# Side-chain swaps in a glyoxalase minibinder

The starting design was a 64-residue helical minibinder against glyoxalase from a Flavobacteriales bacterium. All structures and binding outcomes here were computed, not measured.

Target sequence: MIRKPEERPKIKTLSKTRNPLPTEEFQNQTLRPILKMKNEILLAFFKTYIQNKKINWTDKSKKKKEAFIFETLSKDQTFKNSIVHLILGNFSLEEFNQYNENPKEYNKRIWQMVQQRISSQVI

Starting binder: SPEEILKKLSDTQKALASMYIFHQPRENPEFSKRFWKAFKKTIDFDKVIAEFLKDPDALAFIKQ

Binder helix 2 lay across target His85, Leu86, Gly89 and Phe96, with its end near the target's N-terminus. Helix 3 set Phe35, Trp36 and Phe39 against target Phe45. The binder's backbone hydrogen-bonded to target Asn52 at Lys40, and to target Ser82 at Ile43 and its own Phe45. This design was the first template, the running best on which variants were built.

## Variant 1

The predicted interface after Ser18→Gly + Met19→Ile + Phe22→Asp + Lys47→Gln was far less stable than the template's. No reliable pose emerged. Glycine removed the hydroxyl beside target His85, and aspartate put a charge where a ring had covered target Leu86 and Gly89. Either could have been costly.

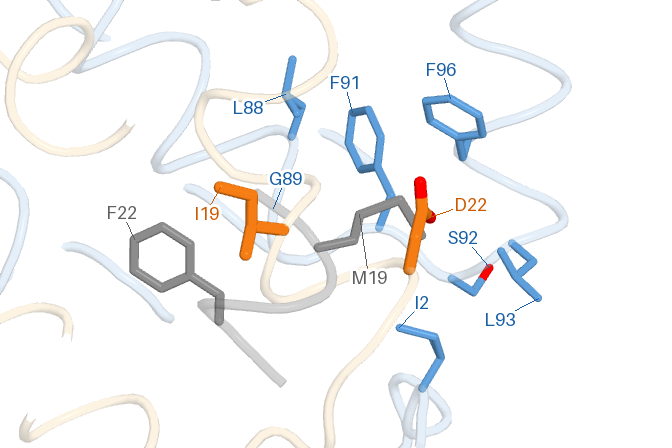
Met19→Ile and Phe22→Asp overlaid on the template pose near target Gly89 and Phe96, with old side chains gray, new ones orange and target residues blue. In every panel, a dashed line is a polar contact in that particular model; the text follows the consensus of the predictions, so the two can differ.

## Variant 2

The His23→Ala + Arg26→Asn + Trp36→Leu + Asp46→Thr variant was predicted to bind much worse. Its placement was uncertain. Binder His23 had met the target's N-terminus, Arg26 had paired with target Glu7, and Trp36 had covered target Ile41, Ala44 and Phe45. Smaller side chains probably could not reach as far.

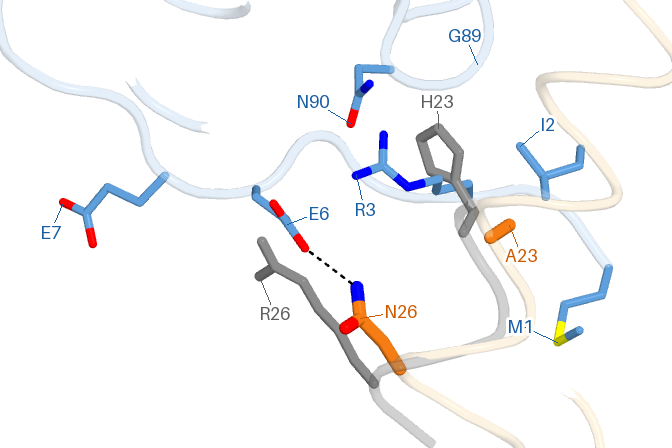
His23→Ala and Arg26→Asn near target Ile2, Arg3 and Glu7.

## Variant 3

When introduced into the template, Ala15→Ile + Ser18→His severely impaired modelled binding. The original small residues had fitted against target Leu88, Phe96 and His85. Crowding seemed likely, though there was no dependable pose to confirm it.

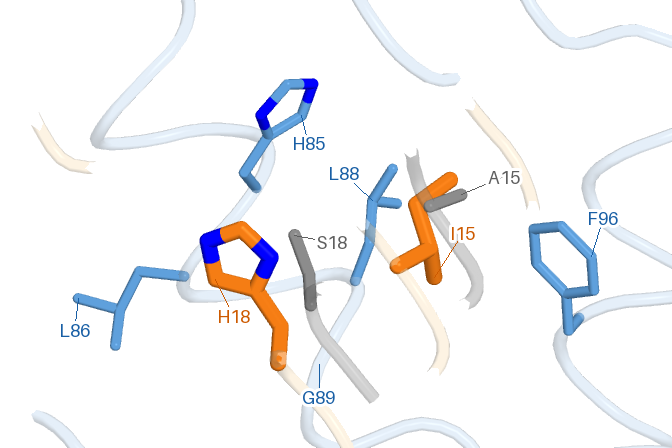
Ala15→Ile and Ser18→His near target His85, Leu88 and Phe96.

## Variant 4

Lys14→Glu + Leu16→Met pushed predicted binding sharply downward. The binder could not be placed reliably. Its Lys14 had only grazed target His85, while Leu16 had rested on target Phe96. These modest contacts did not explain so large a loss.

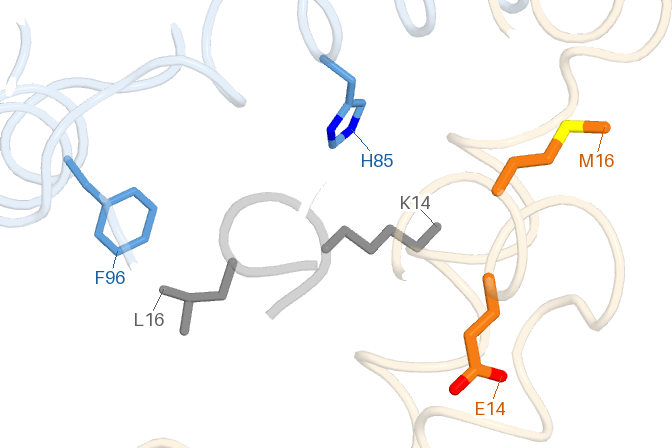
Lys14→Glu and Leu16→Met overlaid on the template pose near target His85 and Phe96.

## Variant 5

In silico, Met19→Gln + Phe22→Met + Lys40→Ala + Lys41→Arg greatly lowered expected affinity. The pose was unresolved. Glutamine brought a polar amide among target Ile2, Leu93 and Phe96, a plausible penalty that could not be separated from the other swaps.

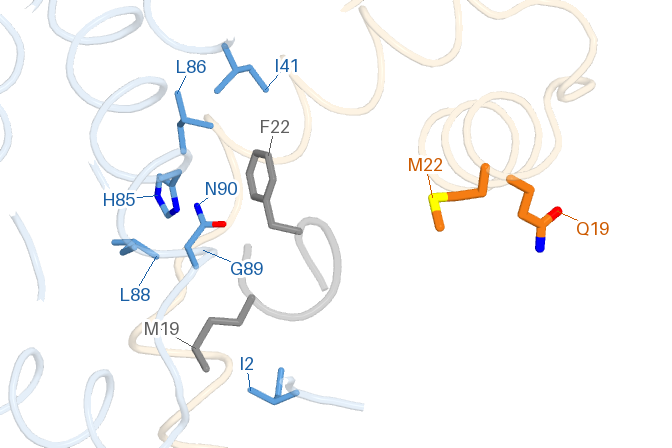
Met19→Gln and Phe22→Met overlaid on the template pose near target Ile2, Leu86 and Gly89.

## Variant 6

The modelled interface after Asp44→Asn + Phe45→Gln was much less stable. No clear placement survived. Binder Asp44 had touched target Thr78, and binder Phe45 had lain against target Ser82 and His85. Glutamine could in principle keep the backbone hydrogen bond, so lost ring packing was a likelier cause.

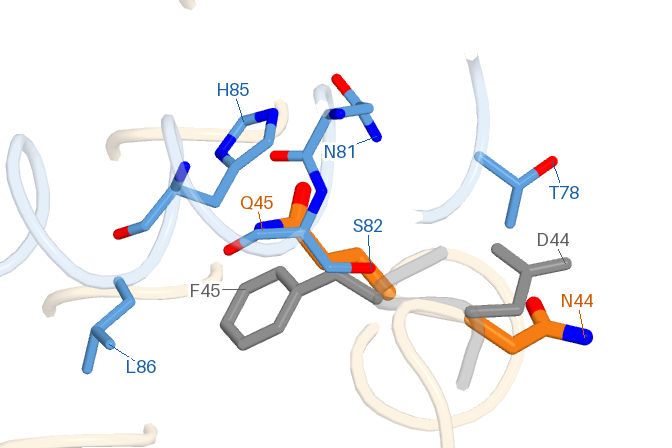
Asp44→Asn and Phe45→Gln overlaid on the template pose near target Thr78, Ser82 and His85.

## Variant 7

The Met19→Ile + Ile43→Leu variant was predicted to bind better and became the template. Ile19 kept target Gly89 and Phe96, exchanging Ile2 and Leu93 for Phe91. Leu43 kept its backbone bond to target Ser82 and reached target Phe45 instead of Asn52.

Elsewhere, binder Thr12 gained a hydrogen bond to target Asn100, Trp36 shifted from target Ala44 and Phe45 to Leu86, and binder Phe35 left target Phe45. Both swaps preserved hydrophobic character and may have allowed a better fit, but neither was tested alone.

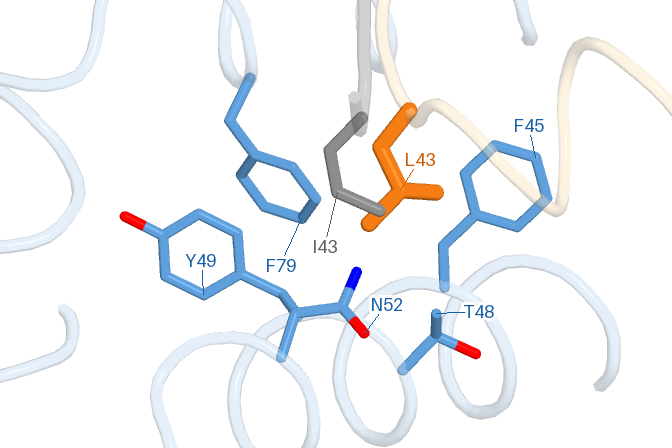
Ile43→Leu among target Phe45, Thr48, Tyr49 and Phe79.

## Variant 8

Introduced into the new template, Lys14→Leu + Phe22→Met strongly impaired predicted binding. Leu14 settled against target His85, but Met22 held only target Gly89, losing Leu86. Binder Leu43 lost target Phe79, and Asp46 switched its hydrogen bond from target Asn81 to His85. The lost packing may have outweighed the gains, which included binder Phe45 reaching target Leu86.

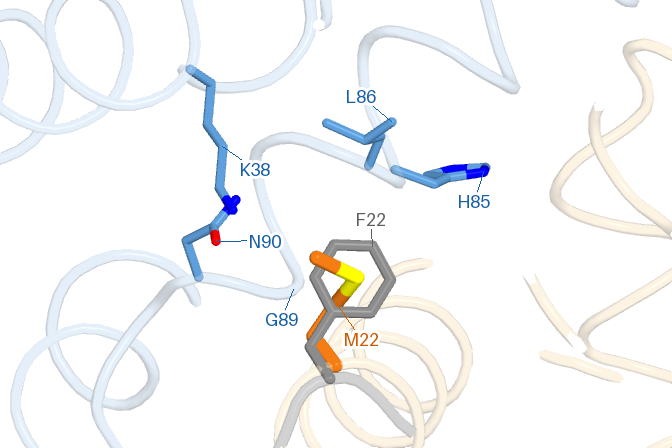
Phe22→Met near target Leu86 and Gly89.

## Variant 9

His23→Lys + Leu43→Gly pushed computed binding upward, and both swaps were carried forward. His23 had by then only brushed the target, and Lys23 made no lasting contact. Gly43 gave up all of leucine's packing but kept the backbone bond to target Ser82.

Binder Phe35 and Trp36 regained target Phe45 and Ala44, respectively, while the contacts gained with target Asn100 and Leu86 in variant 7 disappeared. Glycine may have relaxed the loop and let helix 3 reseat, though contacts alone did not explain the gain.

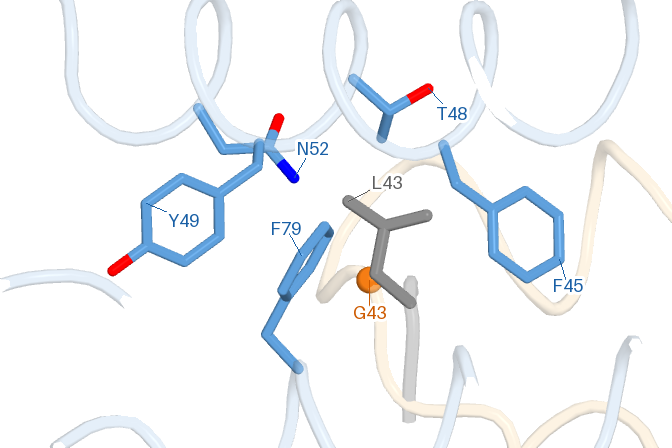
Leu43→Gly near target Phe45, Thr48, Tyr49 and Phe79.

## Variant 10

In silico, Leu16→Tyr + Asp44→Tyr lowered expected affinity steeply. No trustworthy pose remained. The replaced residues had sat against target Phe96 and Thr78, and the added rings may have been too bulky together.

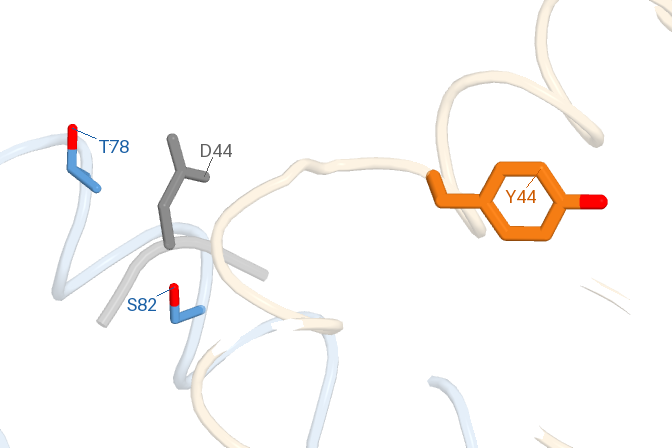
Asp44→Tyr overlaid on the template pose near target Thr78 and Ser82.

## Variant 11

The predicted interface after Lys14→Arg + Ala15→Ser + Leu16→Phe + Phe39→Val was far less stable. The binder sat differently: its residues 15 and 16 moved from target Phe96 to Phe45, while residue 39 moved from target Phe45 to Leu93. Altering both hydrophobic patches at once probably undermined the original orientation.

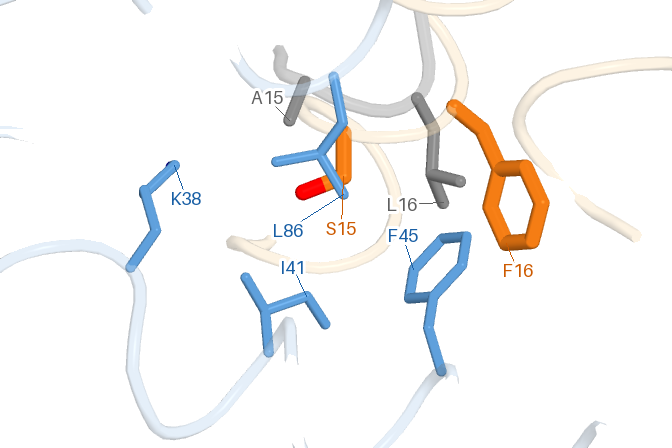
Ala15→Ser and Leu16→Phe near target Phe45 and Leu86, with the template overlaid on the new pose.

## Variant 12

The Phe22→Leu + Phe39→His variant was predicted to bind far worse. Its position was poorly defined. Leucine offered less surface to target Leu86 and Gly89, and histidine was a more polar partner for target Phe45, so both patches may have weakened.

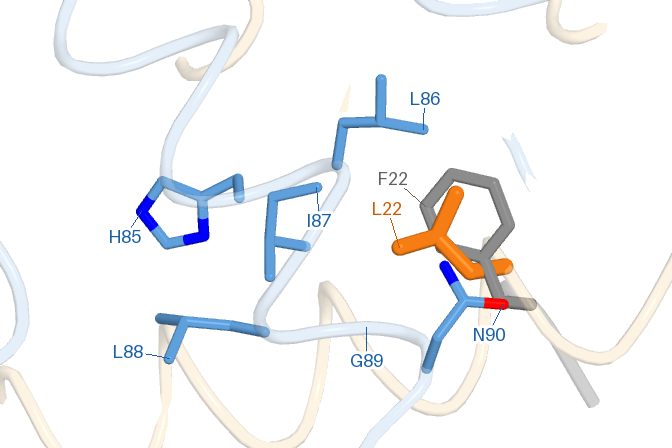
Phe22→Leu overlaid on the template pose near target Leu86 and Gly89.

## Variant 13

When introduced together, Ala17→Gly + Ile19→Met + Lys23→His + Ala58→Phe badly impaired modelled binding. No convincing pose appeared. Two swaps restored starting residues, and the others replaced alanines with no persistent target contact. Glycine in helix 2 or a large ring in helix 5 might have disturbed the binder's own fold.

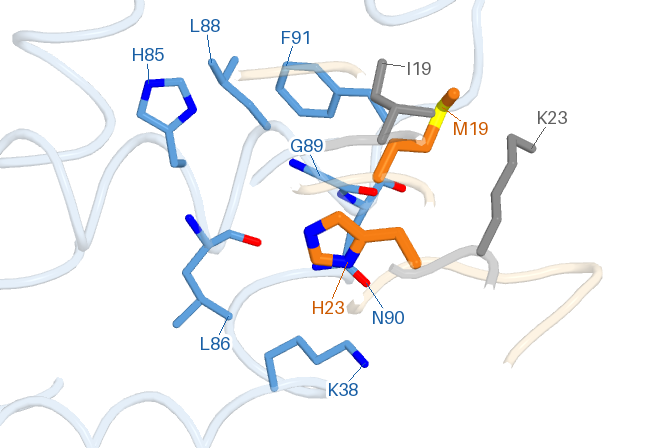
Ile19→Met and Lys23→His overlaid on the template pose near target Gly89, Asn90 and Phe91.

## Variant 14

Thr12→Ile + Leu16→Tyr + Arg26→Lys + Phe45→Trp drove predicted binding far down. Yet Ile12 and Tyr16 still met target Phe96, Tyr16 added target Leu93, and Trp45 kept its predecessor's partners. Lys26 avoided arginine's close approach to target Lys38, while binder Lys41 lost a backbone bond to target Asn52. These small changes did not account for the drop.

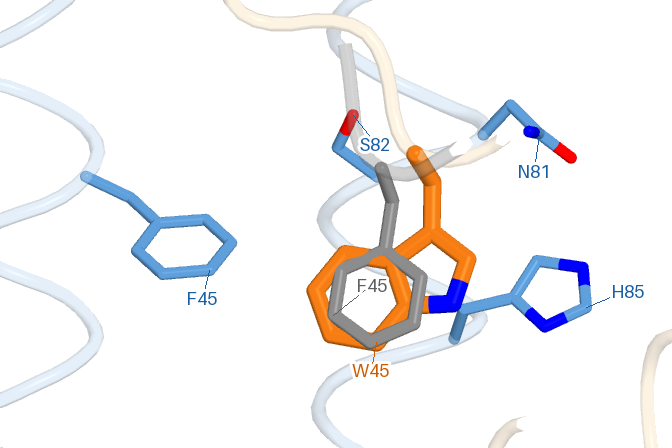
Binder Phe45→Trp near target Phe45, Ser82 and His85.

## Variant 15

In silico, Thr12→Glu + Phe45→Asp cut expected affinity heavily. The binder had no reliable placement. Its Thr12 had touched target Phe96, and its Phe45 had covered target Phe45, Ser82 and His85. Burying carboxylates against these largely aromatic surfaces was probably unfavorable.

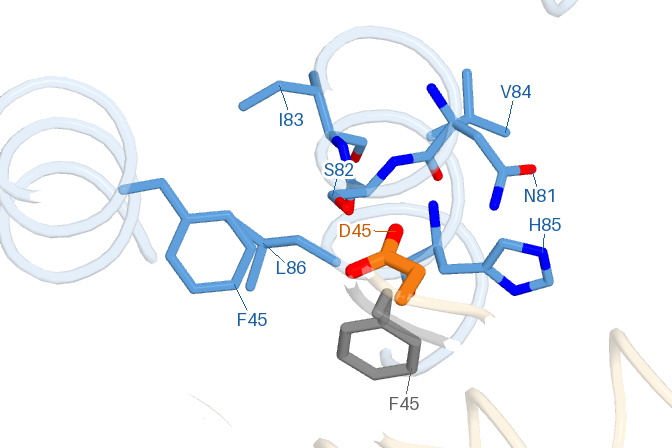
Binder Phe45→Asp overlaid on the template pose near target Phe45, Ser82 and His85.

## Variant 16

The computed interface after Ser18→Phe + Phe22→Tyr + Arg26→Glu + Lys40→Asp was much less stable. The pose was uncertain. Phenylalanine could not replace serine's hydrogen bond to target His85, and tyrosine added a hydroxyl near target Leu86 and Gly89. Either might also have crowded helix 2 off the surface.

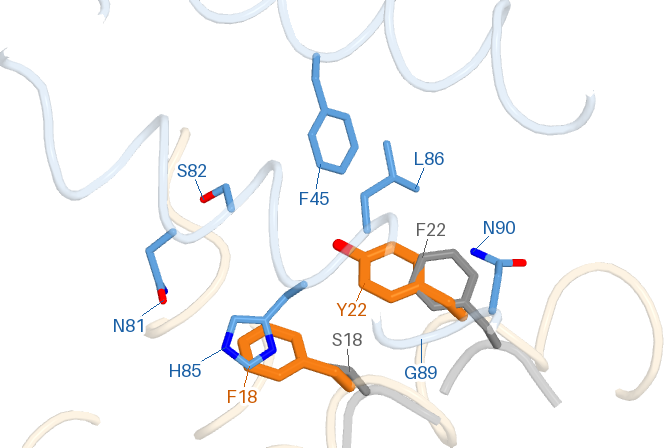
Ser18→Phe and Phe22→Tyr overlaid on the template pose near target His85, Leu86 and Gly89.

## Variant 17

Introduced into the template, Ala15→Arg + Phe61→Glu greatly impaired predicted binding. No settled pose emerged. A long, charged arginine probably fitted poorly in alanine's space against target Leu88 and Phe96. Binder Phe61 had only skimmed target Leu93 but may have supported the binder's fold.

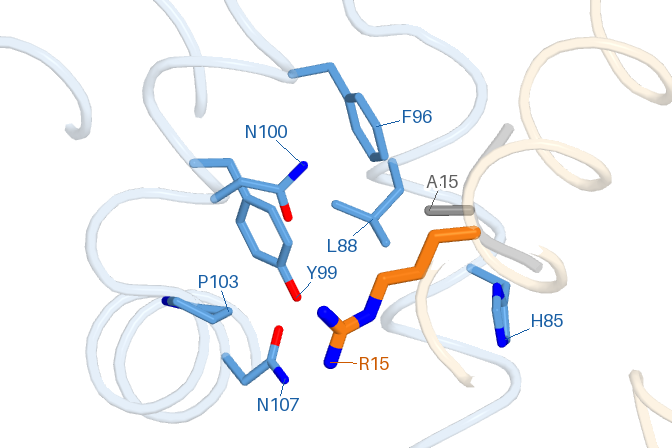
Ala15→Arg near target Leu88, Phe96 and Tyr99.

## Variant 18

Pro2→Ser + Phe22→Met + Lys23→His + Arg26→Glu pushed predicted binding upward, and all four were kept. Binder Arg26 had faced a like charge in target Lys38, whereas Glu26 formed salt bridges with target Lys38 and Arg3. Unlike lysine, His23 nestled against target Met1, Ile2, Arg3 and Asn90, hydrogen-bonding to the target backbone at Arg3 and Gly89.

Met22 retained target Leu86 and Gly89 and added a backbone bond to target Arg3, while Ser2 stayed clear of the interface. Binder Phe45 gained target Leu86, and Phe39 lost target Ser82. Matched charges and a grip on the target's N-terminus plausibly explained the gain. However, Met22, His23 and Glu26 had each appeared in losing variants, so none could be credited alone.

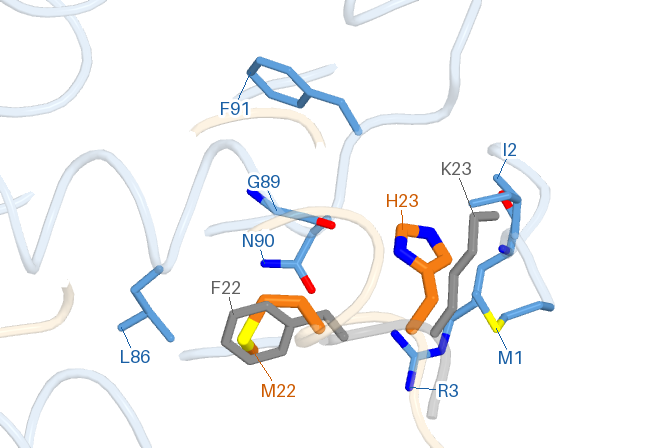
Phe22→Met and Lys23→His near target Met1, Ile2, Arg3 and Gly89.

## What the predictions favor

Variant 18 was the best design overall, with far better predicted binding than the start. Its net swaps were Pro2→Ser + Met19→Ile + Phe22→Met + Arg26→Glu + Ile43→Gly.

Final binder: SSEEILKKLSDTQKALASIYIMHQPEENPEFSKRFWKAFKKTGDFDKVIAEFLKDPDALAFIKQ

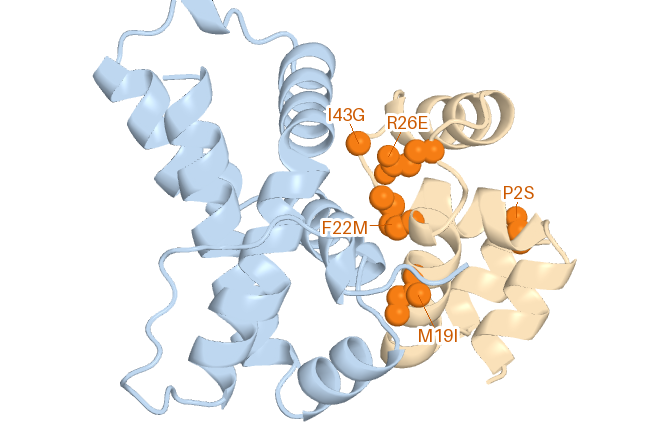
The final complex, with the target pale blue, the binder pale orange and side chains that differ from the start as orange spheres.

The predictions favor a close-fitting helix 2. Binder Thr12, Ala15, Leu16 and Ile19 supply uncharged packing around target Phe96, and a small Ser18 hydrogen-bonds to target His85. At the helix end, the favored combination is hydrophobic Met22 over target Leu86, His23 against the target's N-terminus, and acidic Glu26 between target Arg3 and Lys38.

They also favor aromatic side chains at binder positions 35, 36, 39 and 45 around target Phe45. The intervening loop holds target Asn52 and Ser82 through its backbone, so binder position 43 needs no side chain.

The changes to avoid appear to be bulk at binder positions 15 and 18, charge or polarity in the hydrophobic patches, and loss of the rings at 36, 39 and 45. Because every variant combined swaps, these preferences remain inferences about individual positions.